Biochemist: The target is the PTS IIA-like nitrogen-regulatory protein PtsN: MNIANLLAPERTRCGATATSKKRCLELLSELLTGDDADPSTRAVFESLISRERLGSTGLGKGVALPHARAPGIDQATAALLRLDKPVDFDAIDRQPVDLLFALLVPEHSTDEHLRILARLAEMFSDPDLCERLRTCGSETELYETVLAWQDSRSGS

The starting minibinder is: GIEEKVEELKEEVFEVAKEAEKVAEKEPEEEGDVDRLIFYKLFKLAPYFQRYEKLKEKENEEEVFEELKRQVKRGIREFRRELREIRRKHQ

Co-folded model of the target and the binder:
Amino acid sequence: MNIANLLAPERTRCGATATSKKRCLELLSELLTGDDADPSTRAVFESLISRERLGSTGLGKGVALPHARAPGIDQATAALLRLDKPVDFDAIDRQPVDLLFALLVPEHSTDEHLRILARLAEMFSDPDLCERLRTCGSETELYETVLAWQDSRSGS
Amino acid sequence: GIEEKVEELKEEVFEVAKEAEKVAEKEPEEEGDVDRLIFYKLFKLAPYFQRYEKLKEKENEEEVFEELKRQVKRGIREFRRELREIRRKHQ
């Protein structure tokens, strides 16, 4: 599974400010959709918030993986957000969150969703990676850090 | 070889997660509890796979794998037990 294919530098953001879970999901929806998107930014936000209401996607150790199935999407899409200050997210360890990786998947996808989530769980359980993501100075550097992590795990 | 066995363990986890999703498809009231269970178990088990990957070339690979296997098998048993508990509560 190649997580870097789900991202792009324009869907990464460092140095963002948000003071609530709702605002975080709004920012992620904006990152996921770009200009003139179909589905719209609002539709993506509603999908993310609806899933979040079933139970927090805060994993612990300052990480959240907001995710949803979204109508009108042909392939999985992701965004990566680092906050300047951690925000309360109802995470499982009750720690605030500063790293958020959002994932949208097509409604008809069954196995792909679980495999992506498992890969993300592996990625964000690596404390060296999380430290590097927290110290990046640009969106390009965030994206390249994910690429480098994935390349090191391919054994080349 | 051992890497093939690691992939088999990963597939065992995915099969339980797929089993859980099929349960949730039939019972909307259980969907939230089941989704949280899947999410939690994947995140809780991932450090064991990550530790295997970091240590397999630096320590005795067979011993590192046996620890991974023990923890994953226990996690799968707990996953299935908790899934049954969710179903019992909603019946």
């Amino acid at each position: 599974m190649n997580i870097a294919n789900l991202l792009a530098p324009e869907r990464t953001r460092c140095g963002a400010t948000a003071t609530s879970k709702k605002r975080c999901l709004e920012l992620l929806s904006e990152l996921l959709t770009g200009d003139d998107a179909d589905p719209s930014t609002r539709a993506v936000f509603e999908s993310l918030i609806s899933r979040e209401r079933l139970g927090s996607t805060g994993l612990g150790k300052g990480v959240a993986l907001p995710h949803a199935r979204a109508p009108g999407i042909d392939q999985a899409t992701a965004a990566l957000l680092r906050l300047d200050k951690p925000v309360d997210f109802d995470a499982i360890d009750r720690q605030p969150v500063d790293l958020l990786f959002a994932l949208l998947v097509p409604e008809h996808s069954t196995d792909e969703h679980l495999r992506i989530l498992a890969r993300l769980a592996e990625m964000f359980s690596d404390p060296d990676l999380c430290e590097r993501l927290r110290t990046c100075g640009s969106e390009t550097e965030l994206y390249e850090t994910v690429l480098a992590w994935q390349d090191s795990r391919s054994g080349s | 070889g051992i890497e093939e066995k690691v992939e088999e363990l990963k597939e065992e986890v995915f099969e339980v997660a797929k089993e859980a999703e099929k349960v949730a498809e039939k019972e909307p009231e259980e969907e939230g509890d089941v989704d949280r269970l899947i999410f939690y178990k994947l995140f809780k088990l991932a450090p064991y796979f990550q530790r295997y990957e970091k240590l397999k070339e630096k320590e005795n690979e067979e011993e590192v794998f046996e620890e991974l296997k023990r923890q994953v098998k226990r996690g799968i048993r707990e996953f299935r037990r908790e899934l049954r508990e969710i179903r019992r509560k909603h019946q």

Structural biologist: All structures and binding outcomes here are predictions, with no experimental measurements behind them.

Biochemist: Binder R36 rests against target G55, and binder F43 against target L59 and A121. Before I order R36E+F43L, does it hurt predicted binding?

Structural biologist: No, it's essentially neutral, so the starting design remains the incumbent. E36 only grazes the target, L43 keeps L59 but loses A121, and binder D35 parts from target R51. These losses don't explain the tie.

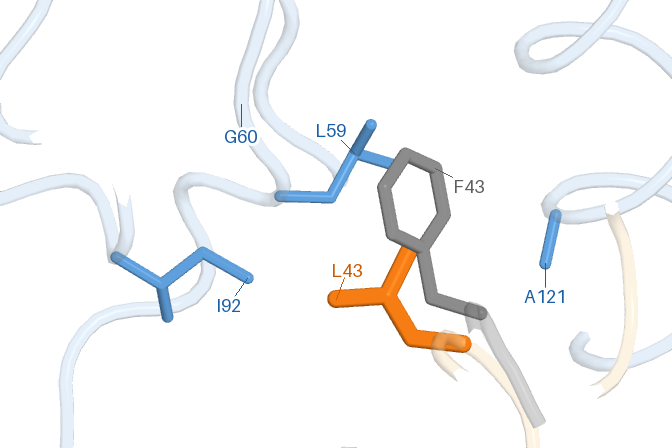
F43L, with the old side chain gray, the new one orange, and target L59, G60, I92 and A121 blue. Only one of the repeated predictions is pictured each time, with dashes for its possible hydrogen bonds; the text follows the consensus of the predictions, so the two can differ.

Biochemist: Binder E11 forms a salt bridge with target R115, while R36 touches target G55. What does E11K+R36K do to affinity?

Structural biologist: Predicted affinity is about unchanged, and neither mutation is kept. K36 still meets G55, but K11 finds no steady partner, suggesting that bridge is dispensable.

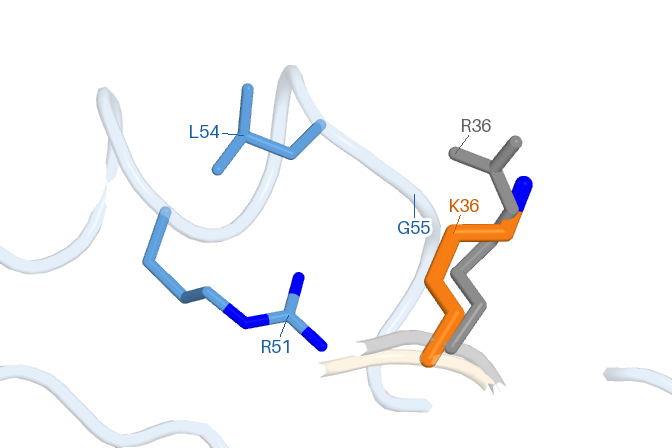
R36K beside target R51, L54 and G55.

Biochemist: Binder L42, on helix 2, lies against target L117 and A118. Is L42V bad news for binding?

Structural biologist: Yes, the prediction is bad news, so leucine stays. Valine merely brushes those residues and target A121, probably too short to fill the space against that helix.

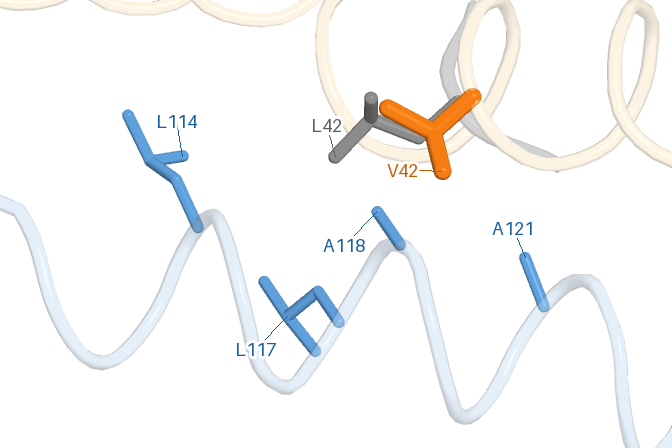
L42V facing target L117, A118 and A121.

Biochemist: Binder Q50 hydrogen-bonds to target R153. Does Q50W make the binder stick better?

Structural biologist: No, predicted binding stays roughly level, and glutamine remains. Tryptophan covers target S125, D126 and P127, but the hydrogen bond goes and binder P47 loses S125. The changes may cancel.

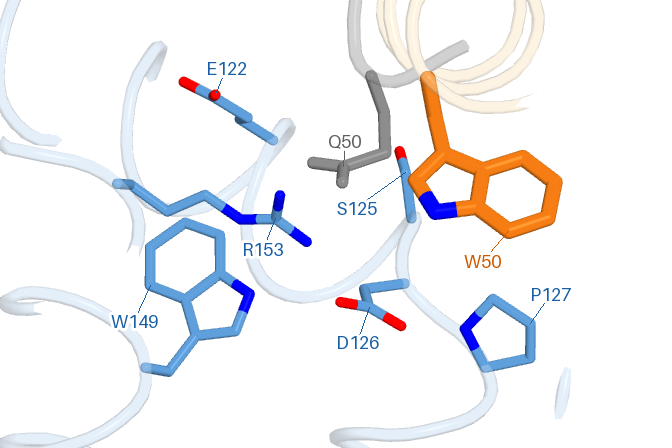
Q50W near target S125, D126, P127 and R153.

Biochemist: Binder D35 pairs with target R51, and binder A46 nestles against target A121 and E122. Could D35H+A46G cost some grip?

Structural biologist: Yes, the modelled grip loosens, and the incumbent stands. H35 touches R51 without the salt bridge, while G46 only skims target E122 and S125. Losing either the charge or the methyl group could be responsible.

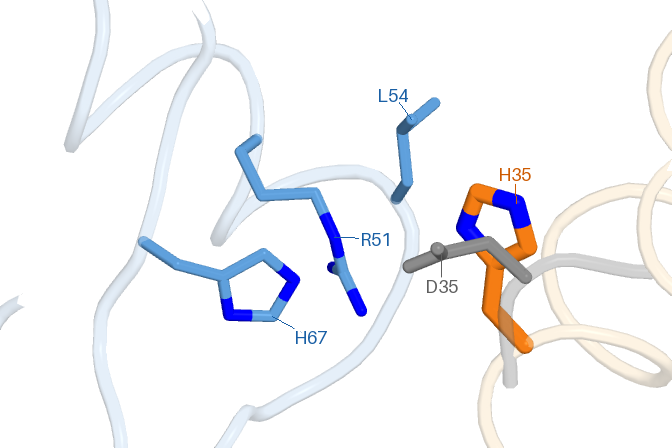
D35H beside target R51, L54 and H67.

Biochemist: Binder F14 contacts target R115 and A118; binder F39 sits among target T57, L59, L65 and H67. Can F14E+F39W out-bind the incumbent?

Structural biologist: No, it is predicted to fall short. E14 bridges to R115 while binder E11 loses its own bridge. W39 trades T57 for target L117 and hydrogen-bonds to H67. Lost nonpolar packing at 14 or crowding at 39 may outweigh those gains.

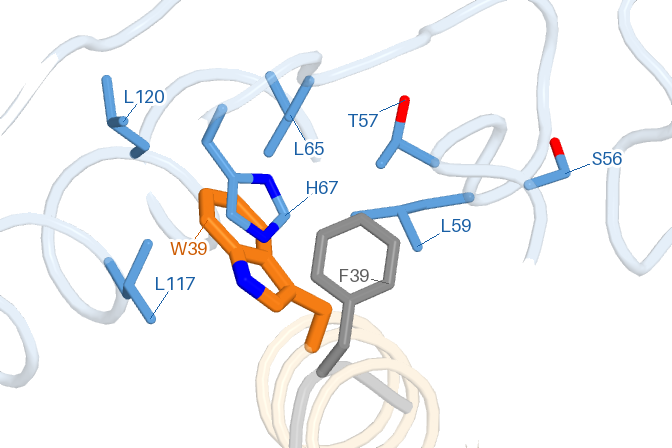
F39W among target T57, L59, L65, H67 and L117.

Biochemist: Binder E53, on helix 2, hardly reaches target R153. Before E53F goes on the order sheet, does it hurt binding?

Structural biologist: No, it is predicted to help, and this variant becomes the incumbent. The ring meets target S156, plausibly adding packing at the interface's edge, where glutamate offers little.

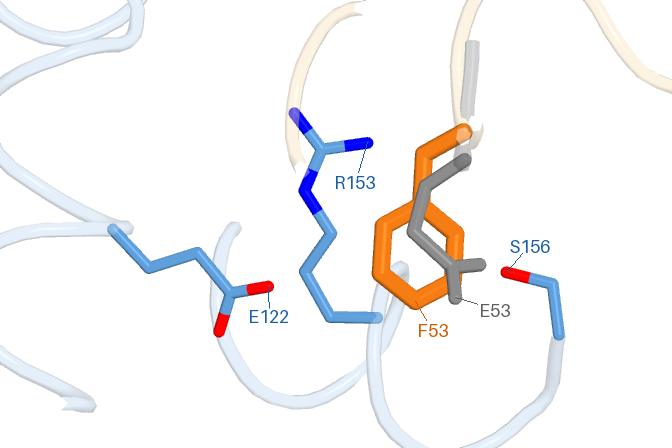
E53F near target E122, R153 and S156.

Biochemist: Binder A46 now touches target A121. What does A46G alone do to affinity?

Structural biologist: It lowers computed affinity, so alanine stays. Glycine makes only glancing contact with target E122 and S125. Alanine likely both fills a small gap and steadies the binder's helix.

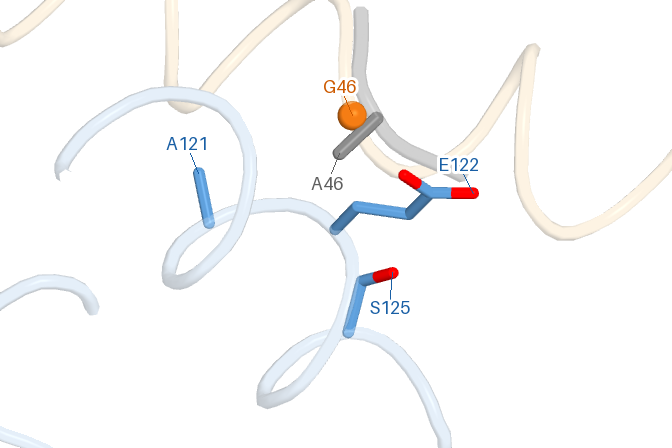
A46G opposite target A121, E122 and S125.

Biochemist: Binder F14 currently lies across target D111, L114 and R115, and binder Y40 on target I92. Is F14V+Y40R bad news?

Structural biologist: No, it's good news for predicted binding, and both carry forward. V14 retains only R115, and R40 still leans on I92. The contacts don't explain the gain, and neither mutation can take the credit alone.

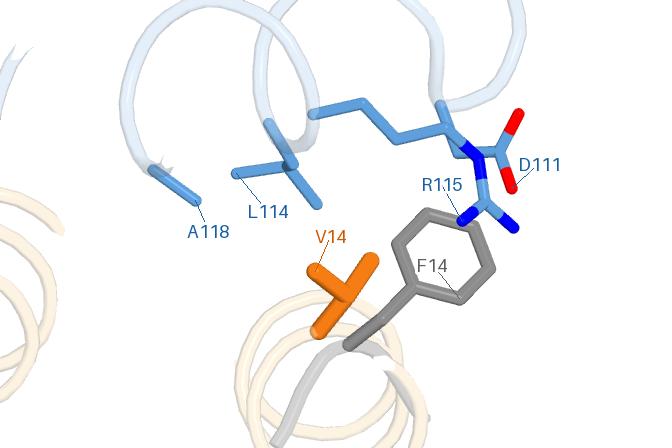
F14V beside target D111, L114, R115 and A118.

Biochemist: Binder R36 still sits against G55 in a target loop. Does R36M make it stick better?

Structural biologist: No, predicted binding gets far worse, so arginine stays. Methionine shifts to target T57, and binder E31 and F53 lose target L54 and R153, respectively. Since the paired variants tolerate glutamate and lysine here, polarity may matter more than positive charge.

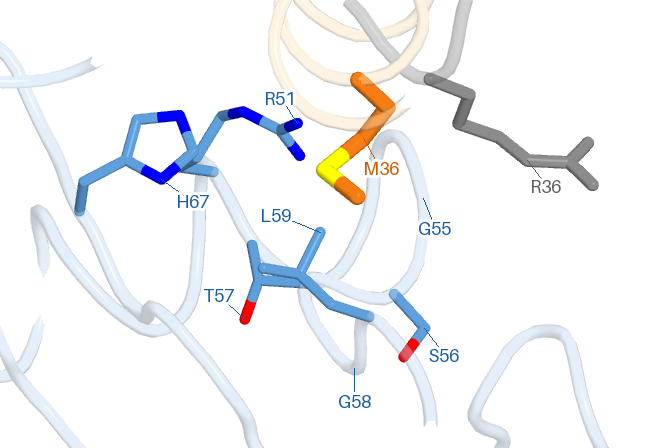
R36M near target G55, S56 and T57.

Biochemist: Binder F39 is surrounded by target T57, L59, L65, H67 and L117. Could F39L weaken the grip?

Structural biologist: No, the predicted grip tightens, giving a new incumbent. Leucine keeps those neighbours except L65, although binder K54 loses its bridge to target D126. Perhaps a smaller hydrophobic side chain settles more comfortably into this largely nonpolar patch.

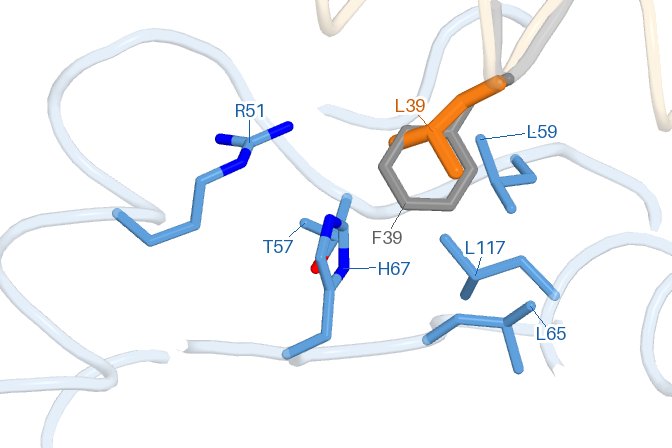
F39L among target T57, L59, L65, H67 and L117.

Biochemist: Binder I38 just grazes target L114. Can the I38M variant out-bind the incumbent?

Structural biologist: No, it falls short in the predictions. Methionine does reach L114 properly, so contact alone doesn't explain it. Pinning down a more flexible side chain may cost more than it returns.

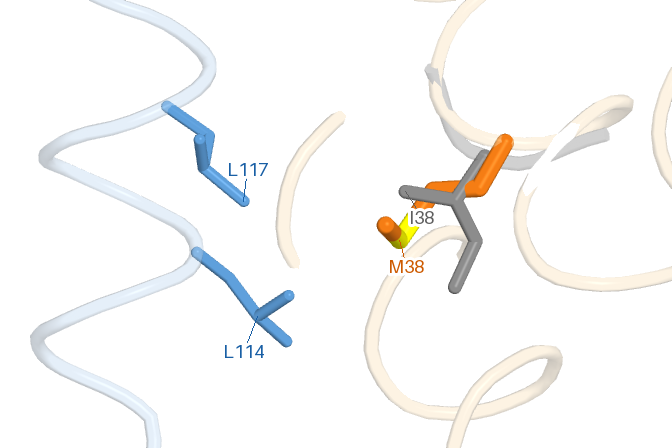
I38M beside target L114 and L117.

Biochemist: Binder K10 bridges to target E122 but lies near the target's positive R119; binder L42 meets target L117 and A118. Before I order K10F+L42I, does it hurt?

Structural biologist: Yes, predicted binding suffers, and both are dropped. F10 gives up the bridge to lie against target R115 and A118. I42 keeps only A118, and binder L39 also loses L117, while Q50 loses its bond to target R153. As with valine, beta branching may suit position 42 poorly, though this pair cannot isolate that.

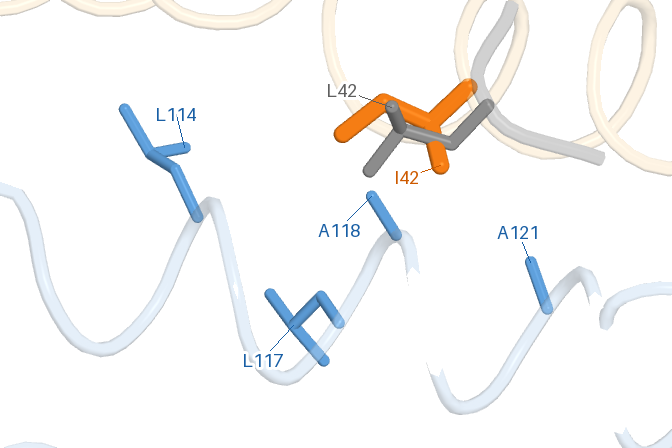
L42I facing target L114, L117, A118 and A121.

Biochemist: Binder L39 contacts target T57, L59, H67 and L117, and binder R40 contacts target I92. Tell me what L39F+R40H does to affinity.

Structural biologist: It lowers predicted affinity sharply, so the incumbent holds. F39 keeps those contacts except L117, and H40 stays on I92. Undoing the favorable F39L probably contributes, but histidine's share is unclear.

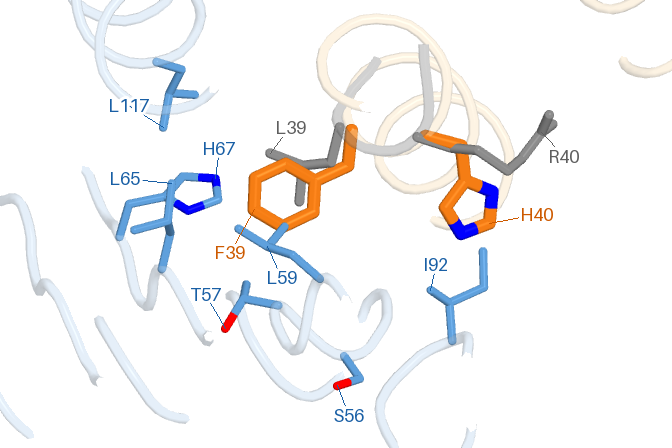
L39F+R40H with target T57, L59, H67, I92 and L117.

Biochemist: Binder K18 touches target L114 and bridges to target D111, while binder D35 bridges to target R51. Is K18I+D35Y bad news?

Structural biologist: No, the prediction is good news, and this becomes the incumbent. Both bridges go, but I18 rests against D111 and L114, and Y35 against R51 and target L54. Binder F43 also gains target G60 and S125 while losing L65. Packing may be worth more here than ion pairs, which compete with water, though neither mutation is isolated.

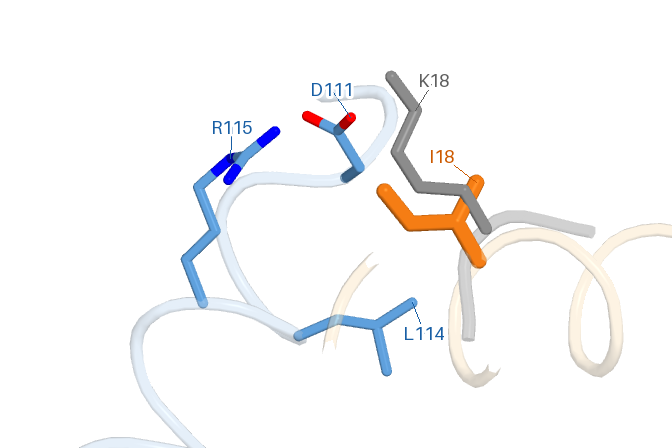
K18I beside target D111, L114 and R115.

Biochemist: Binder E11 and K54 form salt bridges with target R115 and D126, respectively. Does E11L+K54R improve the hold?

Structural biologist: No, expected binding stays about where it is, and neither is kept. Both new side chains lack steady target contacts, suggesting these bridges contribute little.

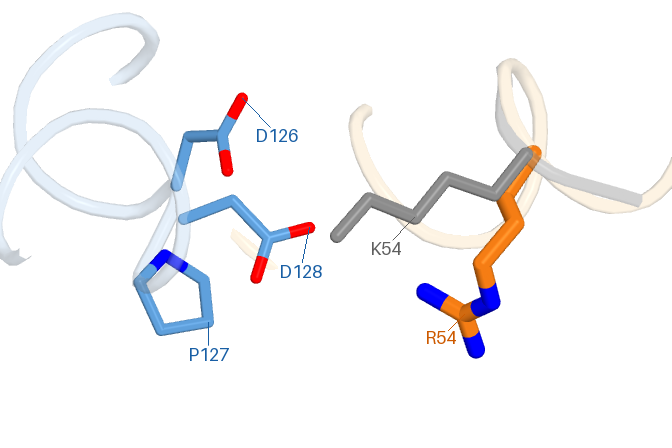
K54R near target D126, P127 and D128.

Biochemist: Which design comes out best overall?

Structural biologist: The incumbent, carrying F14V+K18I+D35Y+F39L+Y40R+E53F. It has a confidently modelled interface and is predicted to bind far better than the start: GIEEKVEELKEEVVEVAIEAEKVAEKEPEEEGDVYRLILRKLFKLAPYFQRYFKLKEKENEEEVFEELKRQVKRGIREFRRELREIRRKHQ

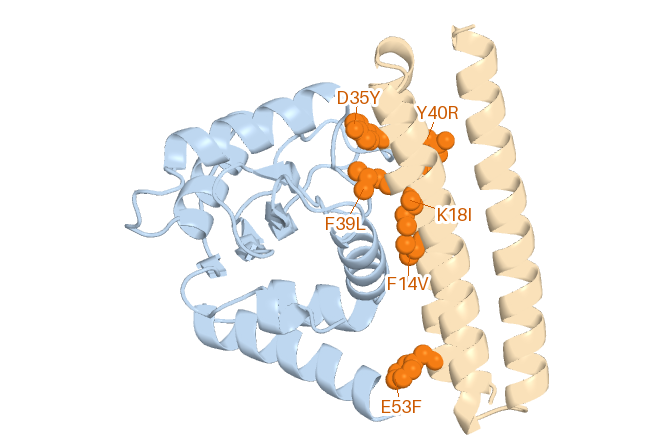
The final complex, with the target pale blue, the binder pale orange, and side chains that differ from the start as orange spheres.

Biochemist: So what does this target want from a binder?

Structural biologist: The predictions favor a closely fitted nonpolar face on binder helix 2: leucine at 39 against target T57, L59 and H67, leucine at 42 against target L117 and A118, and alanine at 46 against target A121. Binder F43 spreads across the neighbouring surface, though leucine is tolerated there in a paired variant. Toward the edges, they favor a polar residue at 36 and phenylalanine at 53, beside target R153.

They also favor binder V14 with R40, and I18 with Y35, each supported only as a pair. Salt bridges from binder 11 and 54 appear optional. They disfavor valine at 42, glycine at 46, a return to phenylalanine at 39, and methionine at 38 or, especially, 36.